# Antibody substitutions against a Phaeobacter WYL domain-containing protein

A histidine on a helix stands out at this binding site, its ring able both to pack and to hydrogen-bond. It belongs to the target, a WYL domain-containing protein from Phaeobacter sp. 11ANDIMAR09, and the binder is an antibody Fv. All structures are computed, and each substitution's effect is inferred from those predictions rather than measured.

Target sequence: MKRPFSQFLRLVWIDSRLEQGTINRSDIAAAFGMSIPQASNDLKAYQTDHPNRIEYDHRAKTYQRPHRTKPAYPQHLRLQVQTTVHAVNTHREAAQ

Starting design: VH: EVQLQQSGAELVKPGASVKLSCTASGFFFLLQIEHWVKQRPEQGLEWIGRIIAMLGLIKYDPKFQGKATITADTSSNTAYLQLSSLTSEDTAVYYCARFGILAYWGQGTTLTVSS VL: DIVLTQSQKFMSTSVGDRVSVTCKASQNLNYYLAWYQQKPGQSPKALIYSAKNRFSGVPDRFTGSGSGTDFTLTISNVQSEDLAEYFCQQDSSSISTFGGGTKLEIK

The two are predicted to dock like this:
């Protein structure tokens, strides 16, 4: 199973965000400066690769980690991607 | 597995400059974020700044702007903190930390500025 | 700078007890808050990242909770080795800051 490296990193980011709470396409779009359709493609890709590690909450209208479900990717990778994306984004925002 | 080894204690005179180092081992990730933290007794922890060396992105707390200079050498996995125009207020233990939200900490380097 | 207030500078507890260390932020952090433990004479050690997540190797008696501006580190079944100072730290903005610390004494 082969995905572009940039998309693979975005899937790792989705995995890390699910450990924090809920996620929607707007969160992905904001994190990576991409369109909602592109973010939707990433979310679908995550669901395809890890169908039992994400679920939609119809009441909250958000995606979340099913209870007692482990992340798909190791903690060190998730943390590296999460913190790098955050550091770059906060750096860019401060420059505005 | 990850270890951060900091340079040894320094005793320096006011007005001098010093360059502290922090070398990481056990890392394999492409992008690393290097943080520096100052700790004086009873003052707690003060974040100095960080560098994302491969992207050339450096940020300082304004309190350390002009005092601290953070650099890195990605080929040796080493980050540096240079402190200039030293005063007694710079006497502290300085920590490097790597990876995410300060997940790995070095052992600390004691800097004593004494006239 | 974002101010983190740990209103309890000193806490005393007993082995087996449950204790909660609080951290209040001057601004909404979302979940960008971490907790650190510093034992006497040692470097800080990471406990919790992103408000609720334990670092690998951290005992499950350490629990992070909260979001936004109010955060709590809870230590259940306190052990004698938990004698330390505990710091919260935010990374919500490009400039990080630490709370003032809470020293936990265990009798």

Binder residues are marked HC (heavy chain) or LC (light chain) and numbered sequentially along each chain; unmarked residues are the target's. Initially, the HC loops lie against Phe5, Gln80, Thr84 and His91, while LC meets Gln20, Gln75, Leu79 and His86. Each mutant is built from and compared with the working design, the best so far.

## LC p.Ser50Gly and LC p.Phe55Arg

What happens when CDR-L2 takes a glycine and an arginine? The modelled interaction gets far weaker, and the pair is dropped.

LC Ser50 touches Gln20 and hydrogen-bonds to Gln82, while LC Phe55 covers Leu79. The mutant has no reliable pose. Losing the hydroxyl or putting charge beside a leucine could each be responsible.

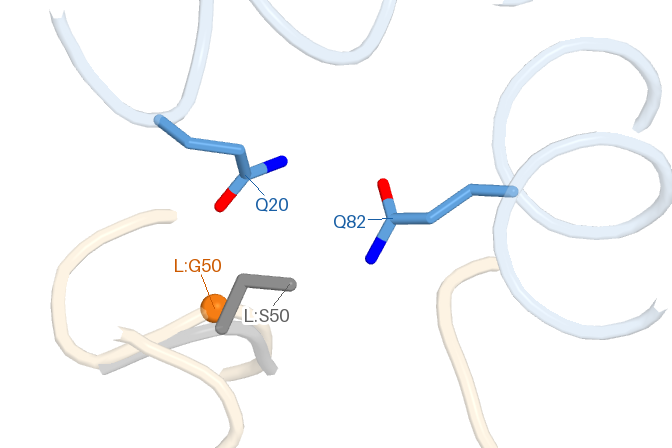
LC p.Ser50Gly is laid onto the earlier design's pose near Gln20 and Gln82, with the old side chain gray, the new orange and target residues blue. Only one of the repeated predictions is pictured each time, with dashes for its possible hydrogen bonds; only those that persist from model to model count as bonds in the text.

## HC p.Ile52Leu and HC p.Gly100Arg

How do leucine in CDR-H2 and arginine in CDR-H3 fare? They are expected to reduce affinity sharply and are discarded.

HC Ile52 rests on Ala87, and HC Gly100 grazes Thr83. The mutant cannot be placed with confidence. Arginine is the more drastic change, but this pair cannot separate the effects.

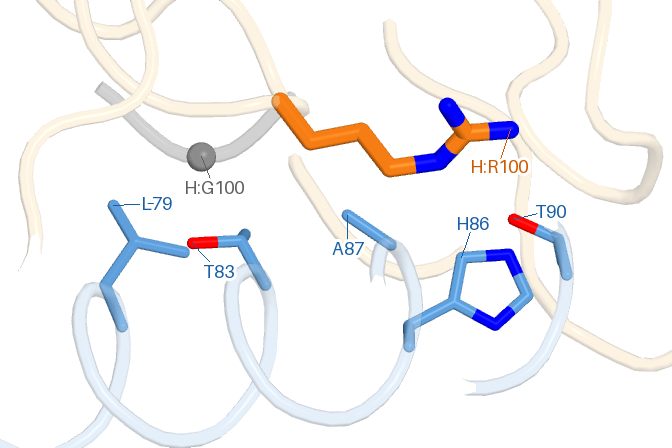
HC p.Gly100Arg is shown with Leu79, Thr83, His86, Ala87 and Thr90.

## LC p.Phe55Leu

What if this CDR-L2 ring becomes aliphatic? The predicted effect is positive, and the mutant becomes the working design.

Phenylalanine packs against Leu79, whereas leucine only brushes Leu79 and Gln75. Elsewhere, HC Phe29 gains a backbone hydrogen bond to Gln80, and LC Ser92 loses its own to His86. A smaller hydrophobe may let the Fv settle differently.

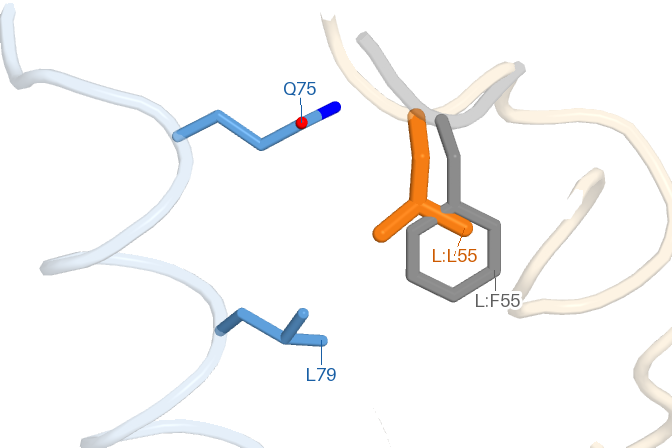
LC p.Phe55Leu is shown with Gln75 and Leu79.

## LC p.Ser56Pro

What does proline do at the end of CDR-L2? It is expected to reduce affinity, so serine stays.

Packing replaces the backbone hydrogen bond to Gln75, plausibly because proline has no amide hydrogen to donate. LC Tyr49 picks up a bond to Gln75, but LC Ser50 loses one to Gln20.

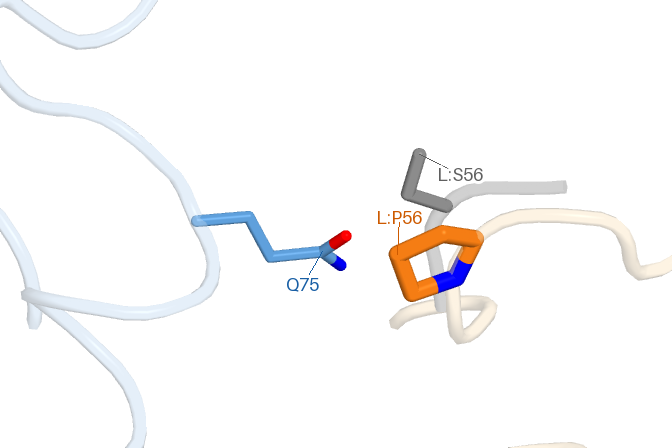
LC p.Ser56Pro is shown beside Gln75.

## LC p.Ser93Ile

How does a branched hydrophobe fare in CDR-L3? Predicted affinity is about unchanged, and isoleucine is not adopted.

Both residues merely skim Thr90, so the added bulk apparently finds little to bury.

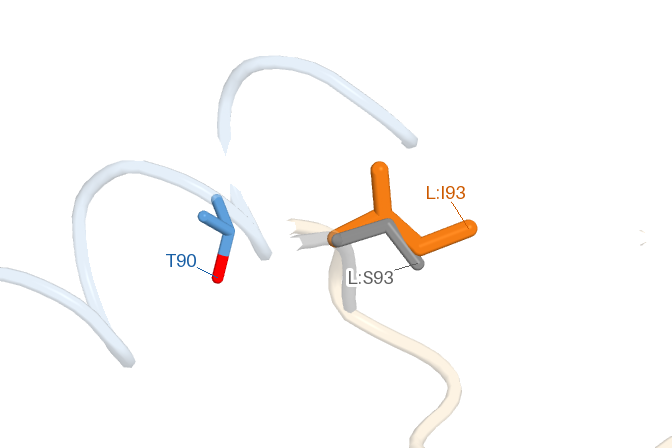
LC p.Ser93Ile is shown beside Thr90.

## HC p.Ile33Arg, LC p.Asp91Asn and LC p.Ser92Thr

What follows from arginine in CDR-H1 plus conservative CDR-L3 substitutions? The predicted effect is strongly negative, and none is kept.

Beforehand, HC Ile33 lightly touches Thr83, Thr84 and Ala87, LC Asp91 bonds to His86 through the backbone, and LC Ser92 grazes His86 and Thr90. Afterward, no dependable pose emerges. Arginine may suit those small, uncharged neighbours poorly, though it is not tested alone.

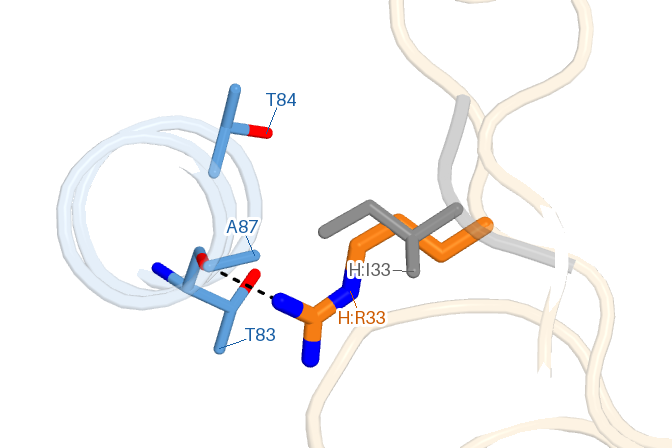
HC p.Ile33Arg is shown with Thr83, Thr84 and Ala87.

## HC p.Leu30Phe, LC p.Asp91Asn and LC p.Ser93Thr

What about a ring in CDR-H1 with asparagine and threonine in CDR-L3? The modelled interaction gets stronger, and all three enter the working design.

HC Leu30 lies against Val81, whereas phenylalanine reaches Phe5 and Leu9, natural partners for a nonpolar ring. LC Asn91 keeps the backbone bond to His86, and LC Thr93 still skims Thr90.

Backbone hydrogen bonds form from HC Gly100 to Thr83 and LC Ser92 to His86, and HC Ile33 settles onto Thr84. HC Phe29 loses its Leu77 packing and Gln80 bond. The ring is a plausible contributor, but the credit cannot be divided.

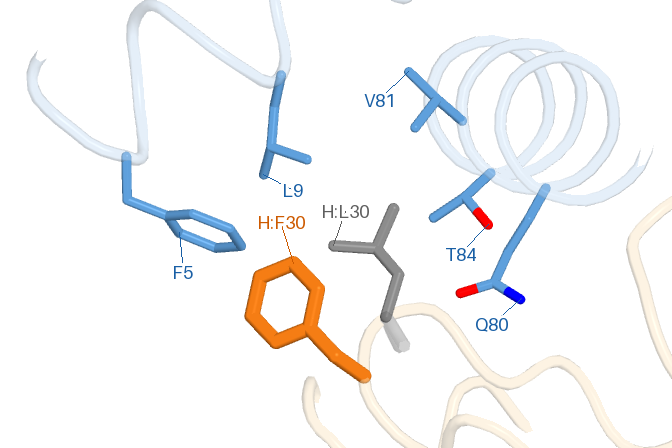
HC p.Leu30Phe is shown with Phe5, Leu9, Gln80, Val81 and Thr84.

## HC p.Gln32Tyr, LC p.Tyr49Ile and LC p.Arg54Tyr

What if CDR-H1 and CDR-L2 gain tyrosines while the framework loses one? A large reduction in affinity is expected, so the mutant is set aside.

Neither residue at HC 32 makes steady contact, and LC 54 retains its backbone bond to Gln75. LC Ile49 keeps tyrosine's packing on Leu79 but not on Gln75. Despite new contacts with Val88 and Leu79 elsewhere, CDR-H1 loses its packing on Leu9 and Thr84, suggesting a wider shift.

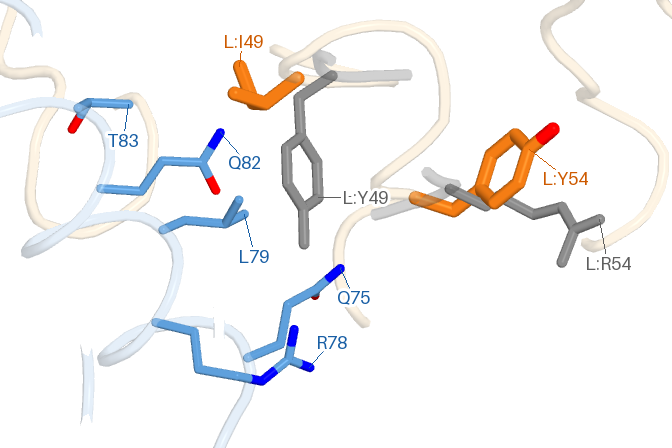
LC p.Tyr49Ile and LC p.Arg54Tyr are shown with Gln75, Arg78, Leu79, Gln82 and Thr83.

## HC p.Gly100Arg

What does this CDR-H3 arginine do alone? The modelled interaction becomes much weaker, and glycine remains.

The backbone hydrogen bond to Thr83 gives way to packing. A long, charged side chain probably keeps the loop from nestling against the helix, which could also explain the earlier result with HC p.Ile52Leu.

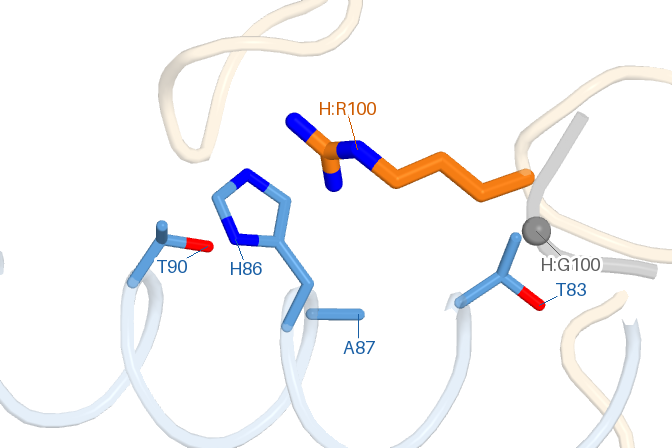
HC p.Gly100Arg is shown with Thr83, His86, Ala87 and Thr90.

## LC p.Asn53Leu and LC p.Leu55Ile

How does CDR-L2 respond to this aliphatic pair? The substitutions are expected to enhance affinity, and both join the working design.

LC Asn53 only grazes Glu19 and Gln20, but leucine packs on Glu19, perhaps along its nonpolar stem. LC Ile55 adds a light touch on Leu79 to the existing one on Gln75, while LC Tyr49 stops packing on Gln75. Either substitution could supply the gain.

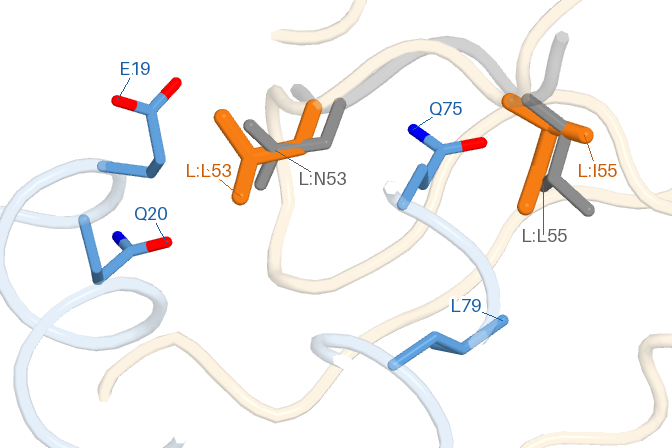
LC p.Asn53Leu and LC p.Leu55Ile are shown with Glu19, Gln20, Gln75 and Leu79.

## HC p.Gln32Leu

What does leucine do at this CDR-H1 position? The predicted effect is neutral, leaving the working design as it is.

Glutamine's faint contact with Gln80 disappears, and leucine finds no steady partner. HC Ile52 gains packing on Val88 without evident benefit.

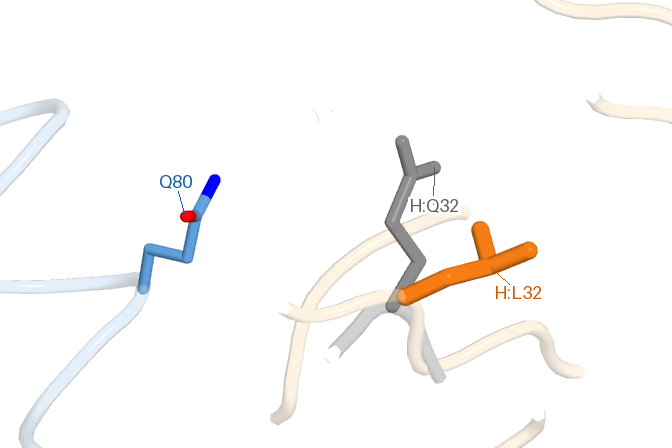
HC p.Gln32Leu is shown near Gln80.

## LC p.Tyr49Asp, LC p.Ser50Leu and LC p.Ser92Asn

What comes of framework aspartate, CDR-L2 leucine and CDR-L3 asparagine? The modelled interaction weakens, and they are not retained.

LC Asp49 still meets Leu79, placing charge against a hydrophobe. LC Leu50 also packs there, giving up serine's hydrogen bond to Gln82. Either change could be costly, whereas LC Asn92 preserves the backbone bond to His86.

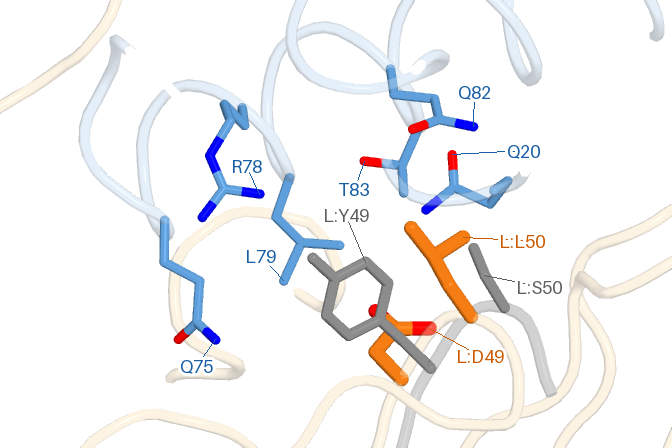
LC p.Ser50Leu and LC p.Tyr49Asp are shown with Gln20, Gln75, Arg78, Leu79, Gln82 and Thr83.

## HC p.Gly100Ser and LC p.Tyr32Met

How do serine in CDR-H3 and methionine in CDR-L1 fare? Their predicted effect is negative, so both are dropped.

HC Ser100 packs on Thr83 and bonds to its backbone, replacing glycine's own backbone bond. LC Met32 packs on His86 but loses tyrosine's hydrogen bond. Crowding or the missing hydroxyl may outweigh new contacts from HC Ile101 to Thr83 and LC Tyr31 to Gln20.

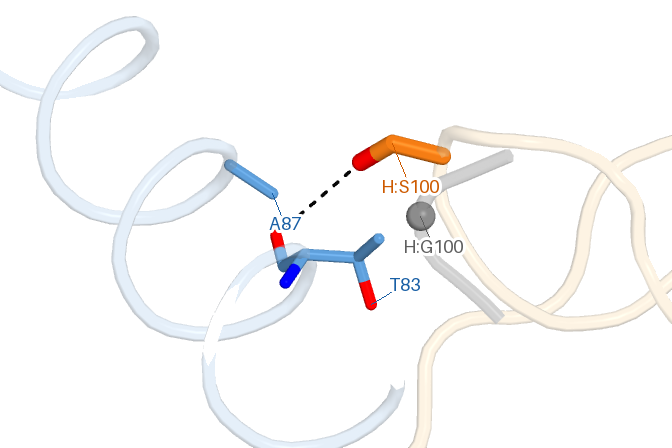
HC p.Gly100Ser is shown with Thr83 and Ala87.

## HC p.Phe28Ser and LC p.Ser92Lys

What if CDR-H1 sheds a ring and CDR-L3 gains a charge? Expected affinity hardly moves, and neither is carried forward.

HC 28 has no steady contact either way, and lysine maintains the backbone bond to His86. LC Tyr32 loses its His86 bond, possibly offset by HC Phe27 packing on Gln80 and LC Tyr49 bonding to Gln75.

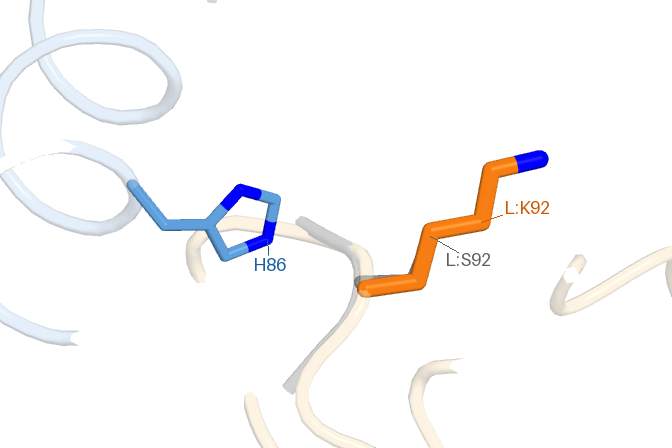
LC p.Ser92Lys is shown beside His86.

## HC p.Phe30Trp, HC p.Arg50Ser and LC p.Tyr49Ile

What results from CDR-H1 tryptophan, CDR-H2 serine and framework isoleucine? The modelled interaction is far weaker, and the working design stands.

Each keeps its predecessor's partners: HC Trp30 packs on Phe5 and Leu9, HC Ser50 bonds to His91, and LC Ile49 meets Leu79. Packing even increases elsewhere, so contacts do not explain the loss. Both mutants carrying LC Ile49 fare very poorly, which casts suspicion on it.

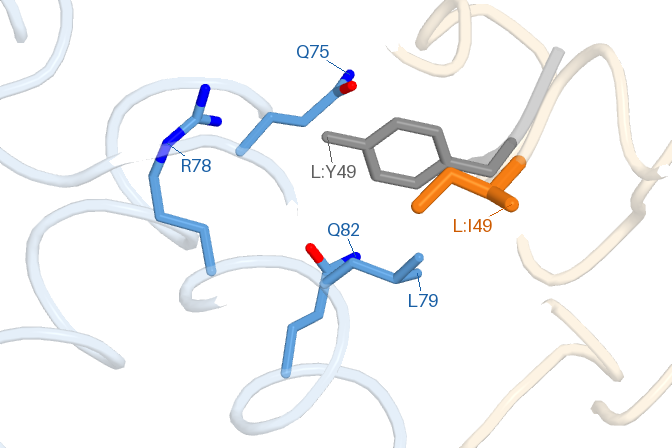
LC p.Tyr49Ile is shown with Gln75, Arg78, Leu79 and Gln82.

## LC p.Ser94Ala

What happens without this CDR-L3 hydroxyl? The modelled interaction stays about as strong, and serine is kept.

Alanine packs on Thr90 as serine does, suggesting that the hydroxyl adds little.

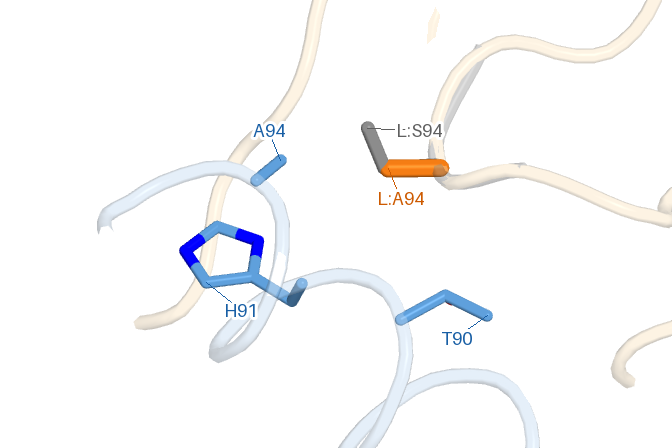
LC p.Ser94Ala is shown with Thr90, His91 and Ala94.

## HC p.Phe30Tyr, HC p.Arg50Pro and LC p.Ser50Tyr

How do tyrosines in CDR-H1 and CDR-L2 combine with proline in CDR-H2? They are expected to reduce affinity and are left behind.

HC Tyr30 still reaches Phe5 and Leu9, but HC Pro50 only brushes His91, losing arginine's hydrogen bond. LC Tyr50 trades the Gln82 bond for packing on Gln20, Gln82 and Thr83, and LC Ser92 loses its His86 bond. Added packing seems not to repay these polar losses.

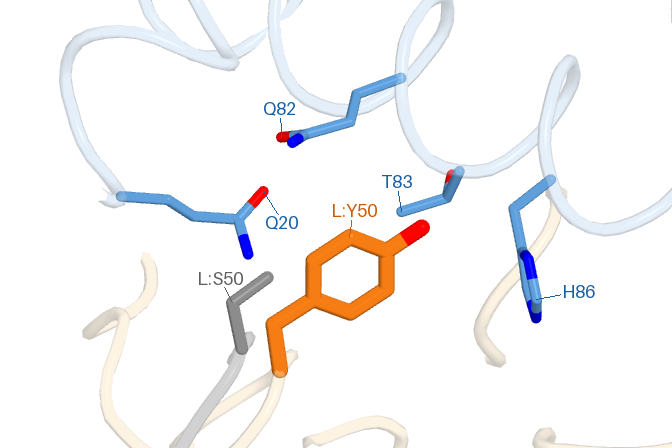
LC p.Ser50Tyr is shown with Gln20, Gln82, Thr83 and His86.

## HC p.Phe29Asp and LC p.Ser56Ala

What about aspartate in CDR-H1 and alanine in CDR-L2? The predicted effect is roughly neutral, and neither is adopted.

HC Phe29 packs on Leu9, Gln80 and Val81, whereas aspartate just grazes Gln80. LC Ala56 retains the backbone bond to Gln75. HC Phe30 leaves Phe5 and gains a backbone bond to Gln80, while those from HC Gly100 and LC Ser92 vanish. The contacts do not explain why these losses cost so little.

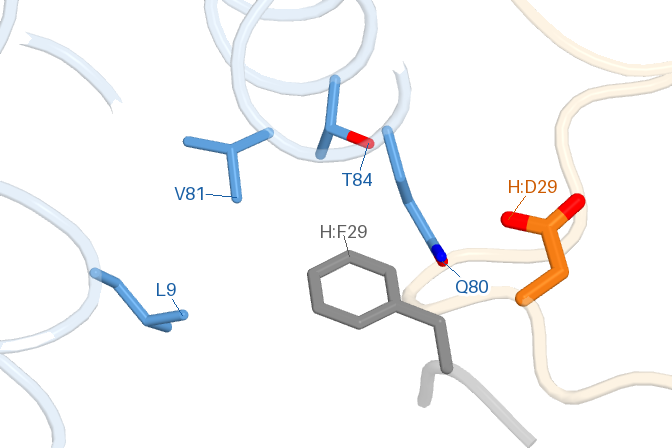
HC p.Phe29Asp is shown with Leu9, Gln80, Val81 and Thr84.

## The resulting design

The best design overall carries HC p.Leu30Phe with LC p.Asn53Leu, p.Phe55Ile, p.Asp91Asn and p.Ser93Thr. Its interface is confidently modelled, and its predicted interaction is far stronger than the starting design's.

Final sequence: VH: EVQLQQSGAELVKPGASVKLSCTASGFFFFLQIEHWVKQRPEQGLEWIGRIIAMLGLIKYDPKFQGKATITADTSSNTAYLQLSSLTSEDTAVYYCARFGILAYWGQGTTLTVSS VL: DIVLTQSQKFMSTSVGDRVSVTCKASQNLNYYLAWYQQKPGQSPKALIYSAKLRISGVPDRFTGSGSGTDFTLTISNVQSEDLAEYFCQQNSTSISTFGGGTKLEIK

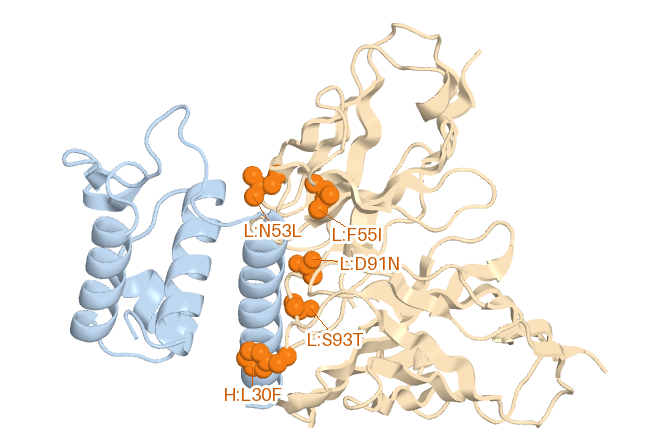
The whole final complex shows the target in pale blue, the binder in pale orange and side chains differing from the start as orange spheres.

## What this target wants from a binder

The predictions favor nonpolar cover on the helices: phenylalanine at HC 30 against Phe5 and Leu9, HC Leu31 and HC Ile33 on Thr84, LC Tyr49 on Leu79, and aliphatic residues at LC 53 and 55. Several of these preferences rest on combined substitutions and remain tentative.

They also favor keeping the polar anchors: LC Tyr32 to His86, LC Ser50 to Gln82 and HC Arg50 to His91, though none is changed alone. Backbone bonds hold Gln75 through LC 54 and 56, His86 through LC 91 and 92, and Thr83 through HC 100, where glycine is preferred. HC 28, 29 and 32 and LC 92 to 94 appear more tolerant.

The clearest things to avoid are arginine at HC 100 and proline at LC 56. Replacing LC Tyr49 or LC Ser50, or placing arginine at HC 33 or LC 55, also looks risky, since every such mutant has lower predicted affinity.